# Nanobody variants against regX3

The nanobody covers a largely helical surface of the sensory transduction protein regX3 from Alphaproteobacteria, together with adjoining loop residues.

Target sequence: MLLARLRAQLRQHEQSEEAVFTIGPYTFRPSAKLLVDGKGSKIRLTEKETSILKFLYRAGEKVITREVLLHEVWGYNAGITTHTLETHIYRLRQKIERDPSNAQLLVTEGGGYKLVP

Starting nanobody: EVQLLESGGGEVQPGGSLRLSCAASGFTFSSYAMSWYRQAPGKQREWVSVILSDGGTLYAESVKGRFTISRDNAKNTLYLQMSSLRAEDTAVYYCAKSIDTDDNIILYWGQGTLVTVKP

Predicted structure:
């Protein structure tokens, strides 16, 4: 009983609007849709860009398939034909990678994507 | 009004090549992403490739290394160079103007051009 309540509290705290994550050189504030580097430069994110980073971060460097990302971020069922994920990954890389053509943080691997924070 | 007219489809042997074209009008062509989709008989329409307004190109895994998307903004024309064609590439190929919003991709479709790869 007490342990279950503590675990629920910890899960709720992790999902709070004040949650802060580290991704490479950035401090990531999902509730503010914001990345801030060590020099204080700010990168604004869209809702979907934020959702992609948050989901991949919480996956702990696990490779997440295209189908799972489309379902979890957009609510799309299997078999939906779209390039929205690929376009968002491309744009997100333009924002966060030192060299978008040689991604180091948001990596394509084995039929999906992972975040290397 | 957006108009997209595909051409260049036809019959080809396995391992062969085709070049599809899409003539576009009714919008500022260079300002938009342009894409190719395809639909095989009895199957859902599927994404093949997109070329973004900044020139970035993206491909479905099934066509990477075999297909090349390109655009000629002076001629308002989108291209798909298809090589090493296989029977599973048989489909109607559609040109689309892509408007990428954060929530979805809004697509304006052409009429389609049939590509048949003979077994």
């Amino acid at each position: 009983m007490l342990l279950a309540r503590l675990r629920a509290q910890l899960r709720q705290h992790e999902q709070s609007e004040e949650a802060v994550f580290t991704i490479g050189p950035y401090t990531f504030r999902p509730s503010a849709k914001l990345l801030v580097d060590g020099k204080g430069s700010k990168i604004r994110l869209t809702e979907k860009e934020t959702s992609i980073l948050k989901f991949l971060y919480r996956a702990g460097e696990k490779v997440i398939t295209r189908e799972v990302l489309l379902h979890e971020v957009w609510g799309y069922n299997a078999g939906i034909t779209t390039h929205t994920l690929e376009t968002h990954i491309y744009r997100l890389r333009q924002k966060i990678e030192r060299d978008p053509s040689n991604a180091q943080l948001l990596v394509t691997e084995g039929g999906g994507y992972k975040l290397v924070p | 009004e957006v108009q997209l007219l595909e051409s260049g489809g036809g019959e080809v042997q396995p391992g062969g090549s085709l070049r599809l074209s899409c003539a576009a009008s009714g919008f500022t062509f260079s300002s938009y992403a342009m894409s190719w989709y395809r639909q095989a008989p009895g199957k859902q329409r599927e994404w093949v490739s997109v070329i973004l307004s900044d020139g970035g190109t993206l491909y479905a895994e099934s066509v990477k290394g075999r297909f090349t998307i390109s655009r000629d903004n002076a001629k308002n024309t989108l291209y798909l160079q298809m090589s090493s064609l296989r029977a599973e590439d048989t489909a109607v190929y559609y040109c689309a103007k892509s408007i990428d919003t954060d929530d979805n991709i809004i697509l304006y479709w052409g009429q389609g051009t049939l590509v048949t790869v003979k077994p």

All structures and outcomes here are computed, and none has been confirmed by experiment. Each candidate is made from, and compared with, the best design so far, called the template. Target residues are labelled as such; all others belong to the binder.

## N104Y

N104 in CDR3 only grazes target W74, Y76 and T84. Following N104Y, the binder is predicted to bind more strongly, and this candidate becomes the template.

The tyrosine is just as peripheral, so its benefit may be indirect. Framework W47 gains contacts with target T81 and T82, while Y37 leaves target T81 and S98 loses its hydrogen bond to target H83.

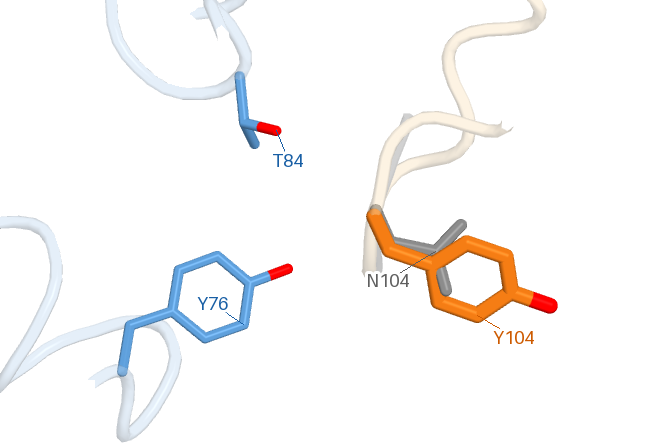
N104Y near target Y76 and T84, with the old side chain gray, the new one orange and target residues blue. Only one of the repeated predictions is pictured each time, with dashes for its possible hydrogen bonds; the text follows the consensus of the predictions, so the two can differ.

## V50T/S98E/D100E

V50 in CDR2 rests against target H83; in CDR3, S98 brushes that histidine and D100 lies against target T87. These swaps together tend to improve predicted binding and are carried forward.

T50 and E98 both hydrogen-bond to target H83 and pack against it, and E100 forms a salt bridge with target R91. The added polar pairing plausibly outweighs lost framework contacts with target T81 and T82, although no swap is isolated here.

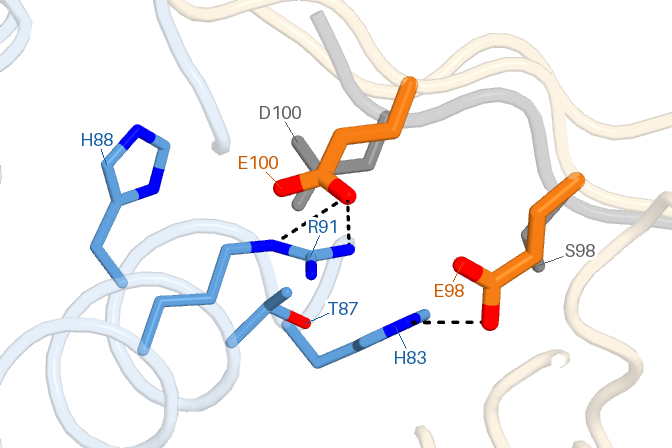
D100E and S98E with target H83, T87, H88 and R91.

## E98D/D102N

E98 bonds to target H83, while D102 in CDR3 hydrogen-bonds to target T46, H88 and the backbone of target E47 and K48. Computationally, this candidate compares very unfavorably with the template.

D98 scarcely reaches the histidine, N102 has no stable contact, and the E100 salt bridge disappears. Shorter reach at 98 and lost charge at 102 may both contribute.

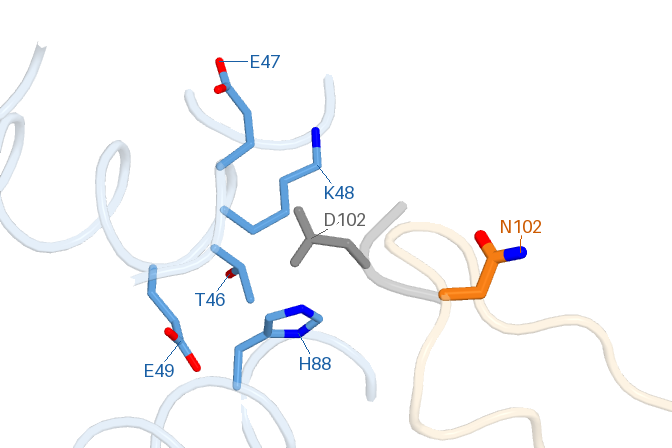
D102N with target T46, E47, K48, E49 and H88.

## T50D

T50 packs against target H83 and hydrogen-bonds to it. In this model, T50D appears to leave the binder worse at binding.

Aspartate keeps both interactions, so the contacts do not explain the decline. One possibility is the cost of placing a second carboxylate beside the histidine that E98 already engages.

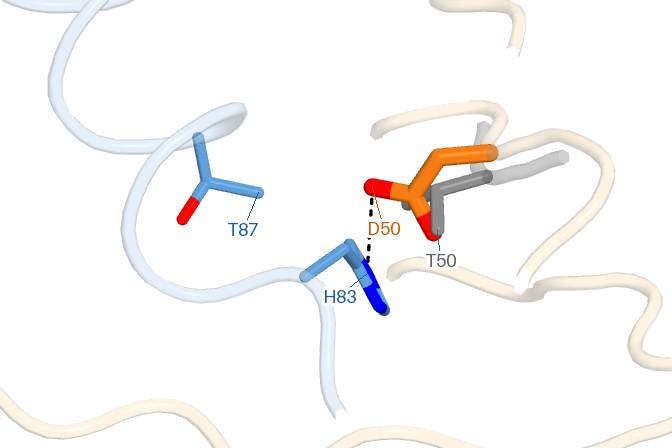
T50D with target H83 and T87.

## E98S

E98 supplies both packing and a hydrogen bond at target H83. Under E98S, the interface is expected to become much weaker.

Serine makes only glancing contact, and D102 loses its bonds to the backbone of target E47 and K48. The long glutamate probably secures the histidine and helps position the rest of CDR3.

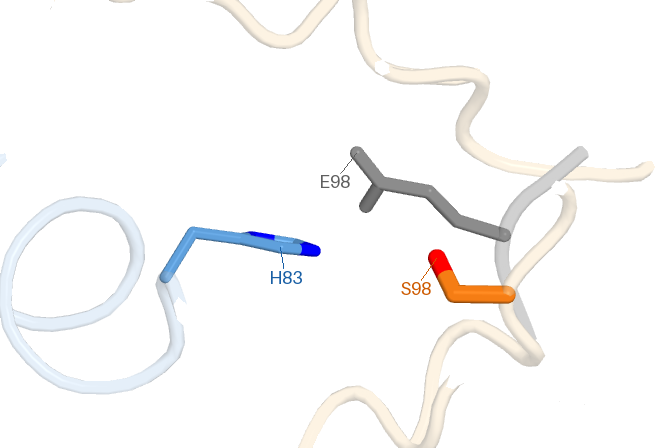
E98S beside target H83.

## D54N/L58I

In CDR2, D54 skims target Y90, and L58 lies against target T87 and Y90. Following D54N/L58I, predicted binding is stronger, and both swaps join the template.

N54 has no persistent contact, I58 keeps the same partners, and T50 loses its packing on target H83. These contacts offer no clear reason for the gain.

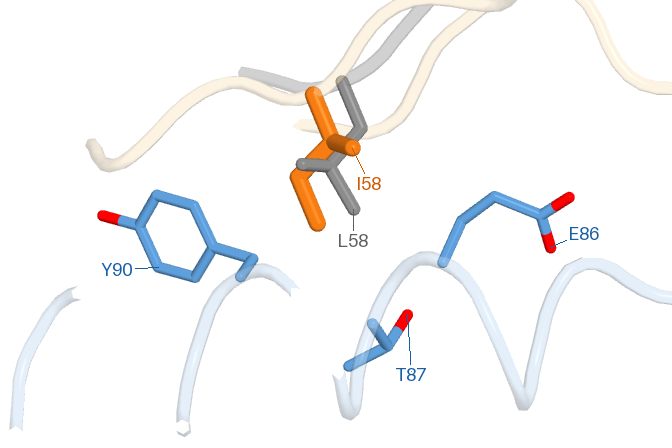
L58I with target E86, T87 and Y90.

## T50V/E98S/I99V

T50 and E98 hydrogen-bond to target H83, while I99 in CDR3 has no regular partner. This combination tends to worsen modelled binding greatly.

The binder shifts on the target. S98 bonds to target H83, but V50 only packs there, Y37 loses its bond to that histidine, and D102 leaves target T46. A thinner polar network is a plausible cause.

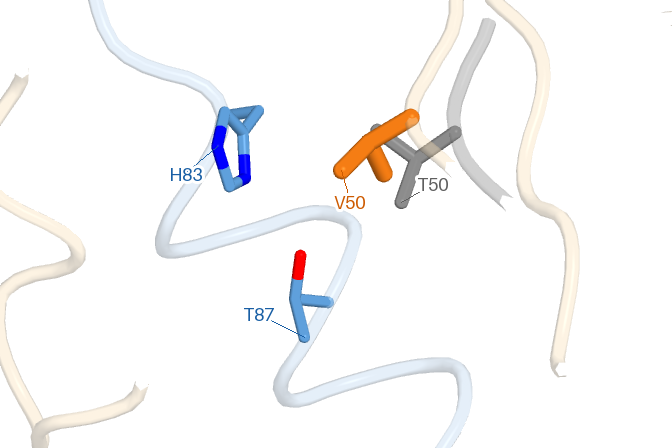
T50V with target H83 and T87.

## E98S/D103N

E98 engages target H83, and D103 in CDR3 makes a salt bridge with target K48 and a backbone hydrogen bond to target W74. Computationally, the candidate falls far below the template.

N103 bonds to target W74 but lacks the salt bridge, and S98 hardly meets the histidine. Since E98S alone is very costly, the share due to D103N is uncertain.

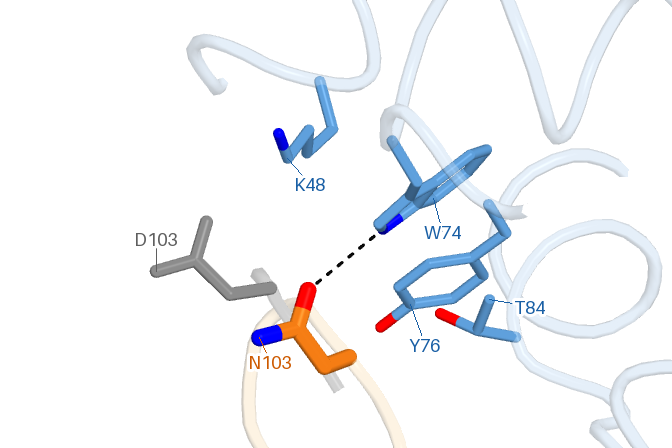
D103N with target K48, W74, Y76 and T84.

## G56D/I105T

G56 in CDR2 grazes target Y90, and I105 in CDR3 sits against target H83 and T84. In this model, the pair appears to leave the binder far worse at binding.

D56 packs and hydrogen-bonds at target Y90, and T105 bonds to target T84. However, the packing at 105 is gone, as is that of I58 on target T87 and E98 on target H83. The new bonds apparently cannot replace this close fit.

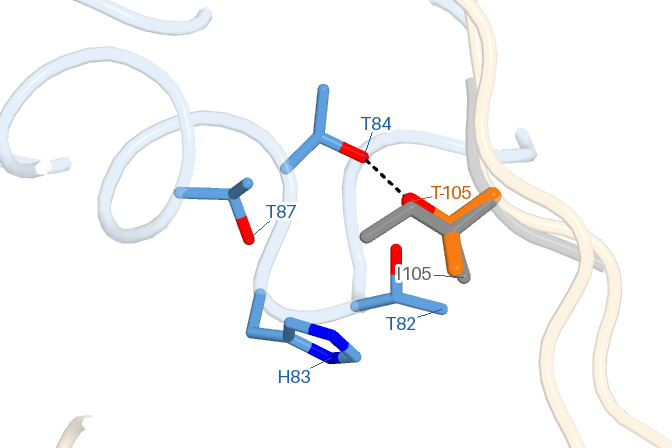
I105T with target T82, H83, T84 and T87.

## I58L/E100D

I58 contacts target T87 and Y90, and E100 pairs with target R91. Under I58L/E100D, the interface is predicted to weaken.

L58 trades target T87 for target E86, while D100 retains the salt bridge. With charge unchanged, side-chain shape or reach may matter at either position.

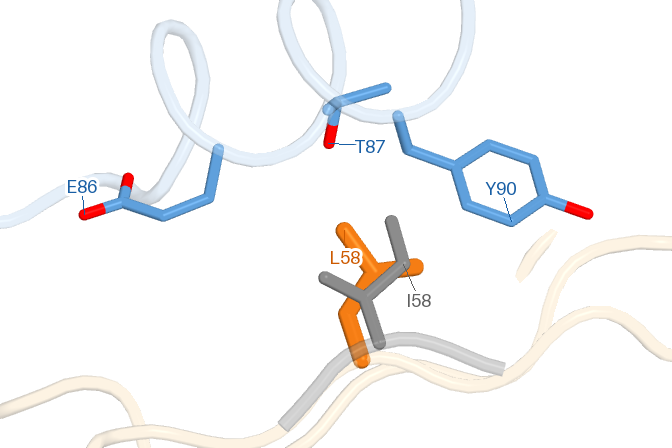
I58L with target E86, T87 and Y90.

## L107W

L107 in CDR3 lightly touches target T82 and H83. Following L107W, the binder is expected to bind much more weakly.

Tryptophan packs against target T82, and the framework gains contacts with target G79 and T81. Yet Y37 loses its bond to target H83 and D102 leaves target T46, suggesting that the bulky ring disturbs more valuable interactions.

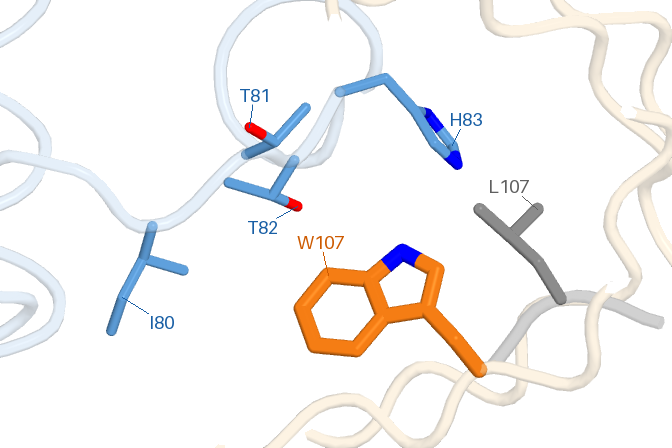
L107W with target I80, T81, T82 and H83.

## E98A/E100W

E98 and E100 engage target H83 and R91, respectively. Replacing both tends to worsen predicted binding sharply.

The model finds no reliable placement for this candidate, so new contacts cannot be assigned. Removing two carboxylates that have polar partners is a likely liability.

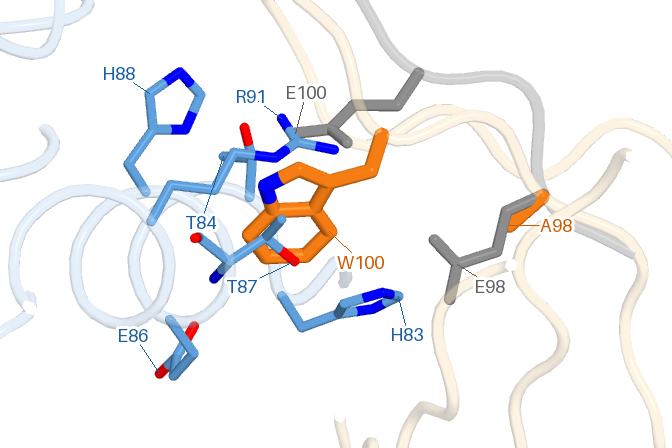
E100W and E98A laid onto the template's pose, with target H83, T84, E86, T87, H88 and R91.

## D102T

D102 hydrogen-bonds to target T46, E47, K48, W74 and H88 through its side chain and backbone. Computationally, the binder carrying D102T compares very poorly with the template.

T102 holds no lasting contact. A carboxylate suits the exposed backbone amides at the start of a helix, as target E47 and K48 appear to offer, and neutral threonine probably cannot fill that role.

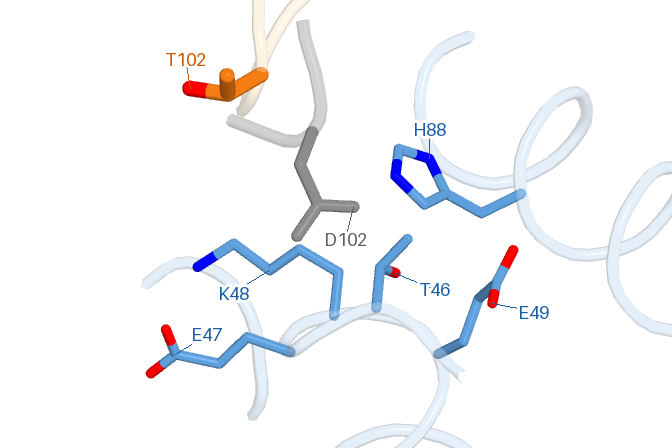
D102T with target T46, E47, K48, E49 and H88.

## T50V/E98S/E100D

T50 and E98 bond to target H83, and E100 pairs with target R91. In this model, the three swaps appear to make a much poorer binder.

S98 still hydrogen-bonds and D100 still forms the salt bridge, but the bond from position 50 and the packing from 98 are missing. Target H83 seems to need more than serine's hydrogen bond.

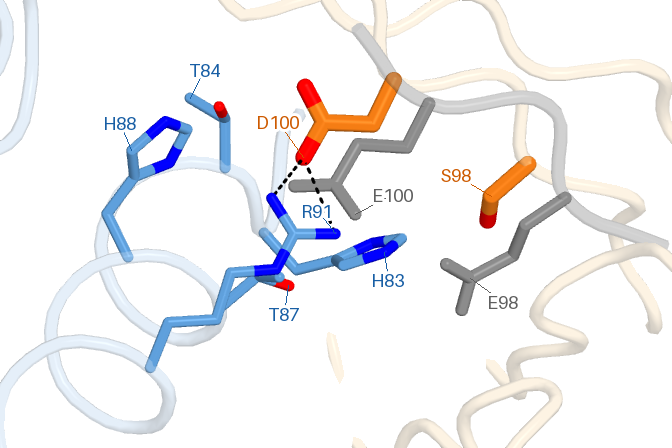
E100D and E98S with target H83, T84, T87, H88 and R91.

## G56I/D102N

G56 lies at the edge of target Y90, while D102 holds the site around target T46 and H88. Under G56I/D102N, the computed interface becomes far weaker.

The binding arrangement is too uncertain to describe. The result fits a need for aspartate at 102, although added bulk at 56 may also hurt.

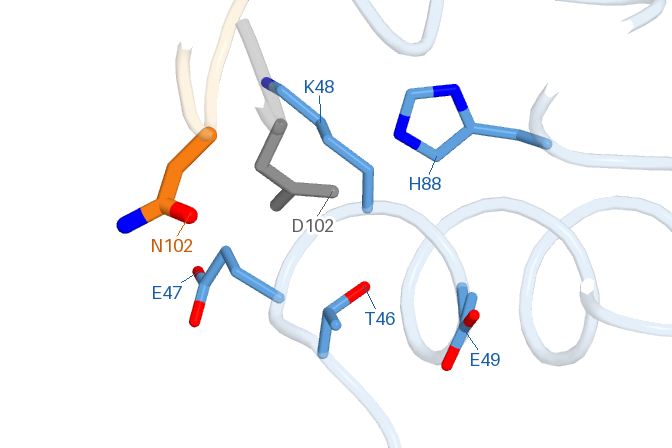
D102N beside target T46, E47, K48, E49 and H88.

## D102S/I105L

D102 makes its cluster of hydrogen bonds, and I105 packs against target H83 and T84. Following these swaps, predicted binding is much weaker.

L105 preserves the packing, but S102 merely brushes target K48, and D103 loses its backbone bond to target W74. The contacts point toward the missing carboxylate, though a cost from leucine cannot be excluded.

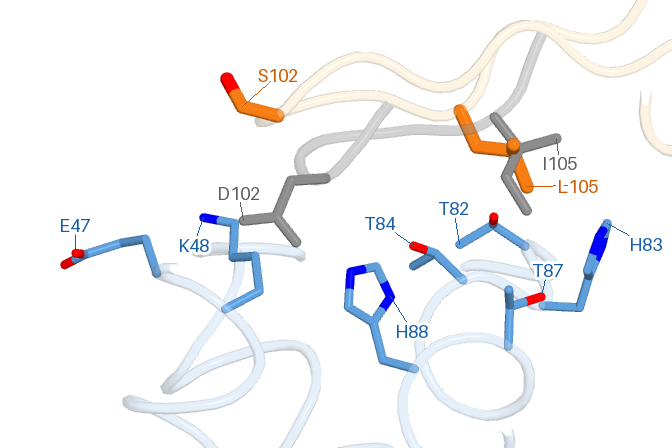
D102S and I105L with target E47, K48, T82, H83, T84, T87 and H88.

## G56Y/E98S/I105V

G56 skims target Y90, E98 bonds to target H83, and I105 rests on target H83 and T84. Together, the swaps tend to worsen computed binding severely.

No dependable pose emerges. E98S could account for the decline, leaving the effects of the other two swaps unresolved.

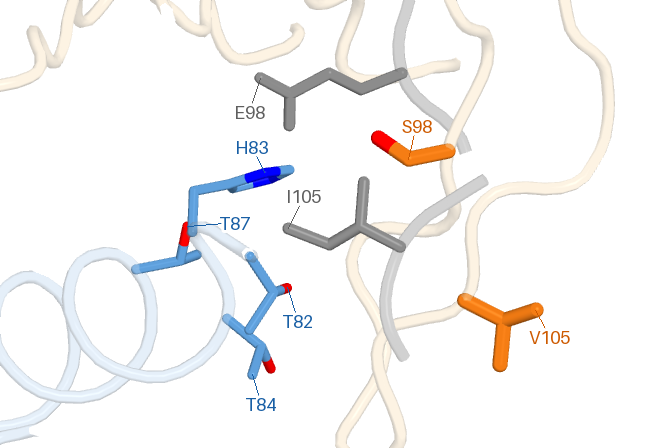
I105V and E98S with target T82, H83, T84 and T87.

## V50T/D54N/L58I/S98E/D100E/N104Y

The best design overall is the template established by D54N/L58I. With its six swaps, it is predicted to bind far better than the start, and its interface is modelled with confidence.

Final nanobody: EVQLLESGGGEVQPGGSLRLSCAASGFTFSSYAMSWYRQAPGKQREWVSTILSNGGTIYAESVKGRFTISRDNAKNTLYLQMSSLRAEDTAVYYCAKEIETDDYIILYWGQGTLVTVKP

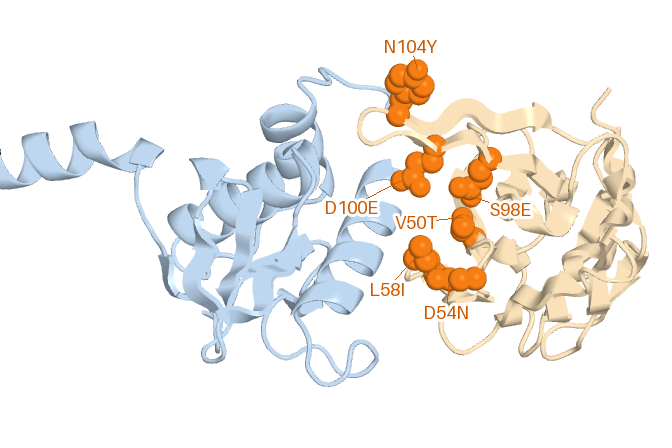
The final complex, with the target pale blue, the binder pale orange and side chains that differ from the start as orange spheres.

## What the target wants from a binder

The predictions favor an acidic CDR3. The clearest evidence supports aspartate at 102, bonding to target T46, H88 and nearby backbone, and glutamate at 98, reaching target H83. E100 and D103 add salt bridges to target R91 and K48, although neither is tested alone.

Around target H83, the favored design places neutral hydrogen-bonding groups, Y37 and T50, alongside hydrophobic W47 and I105. Aliphatic L52 and I58 cover target Y90, and tyrosine is preferred to asparagine at 104 despite little direct contact.

The predictions disfavor neutral replacements at 102, shorter side chains at 98, aspartate at 50 and tryptophan at 107. Replacements of G56 or I105 also fare poorly, but occur only alongside other swaps. Extra contacts at the rim do not appear to compensate for disturbing the networks around target H83 and T46.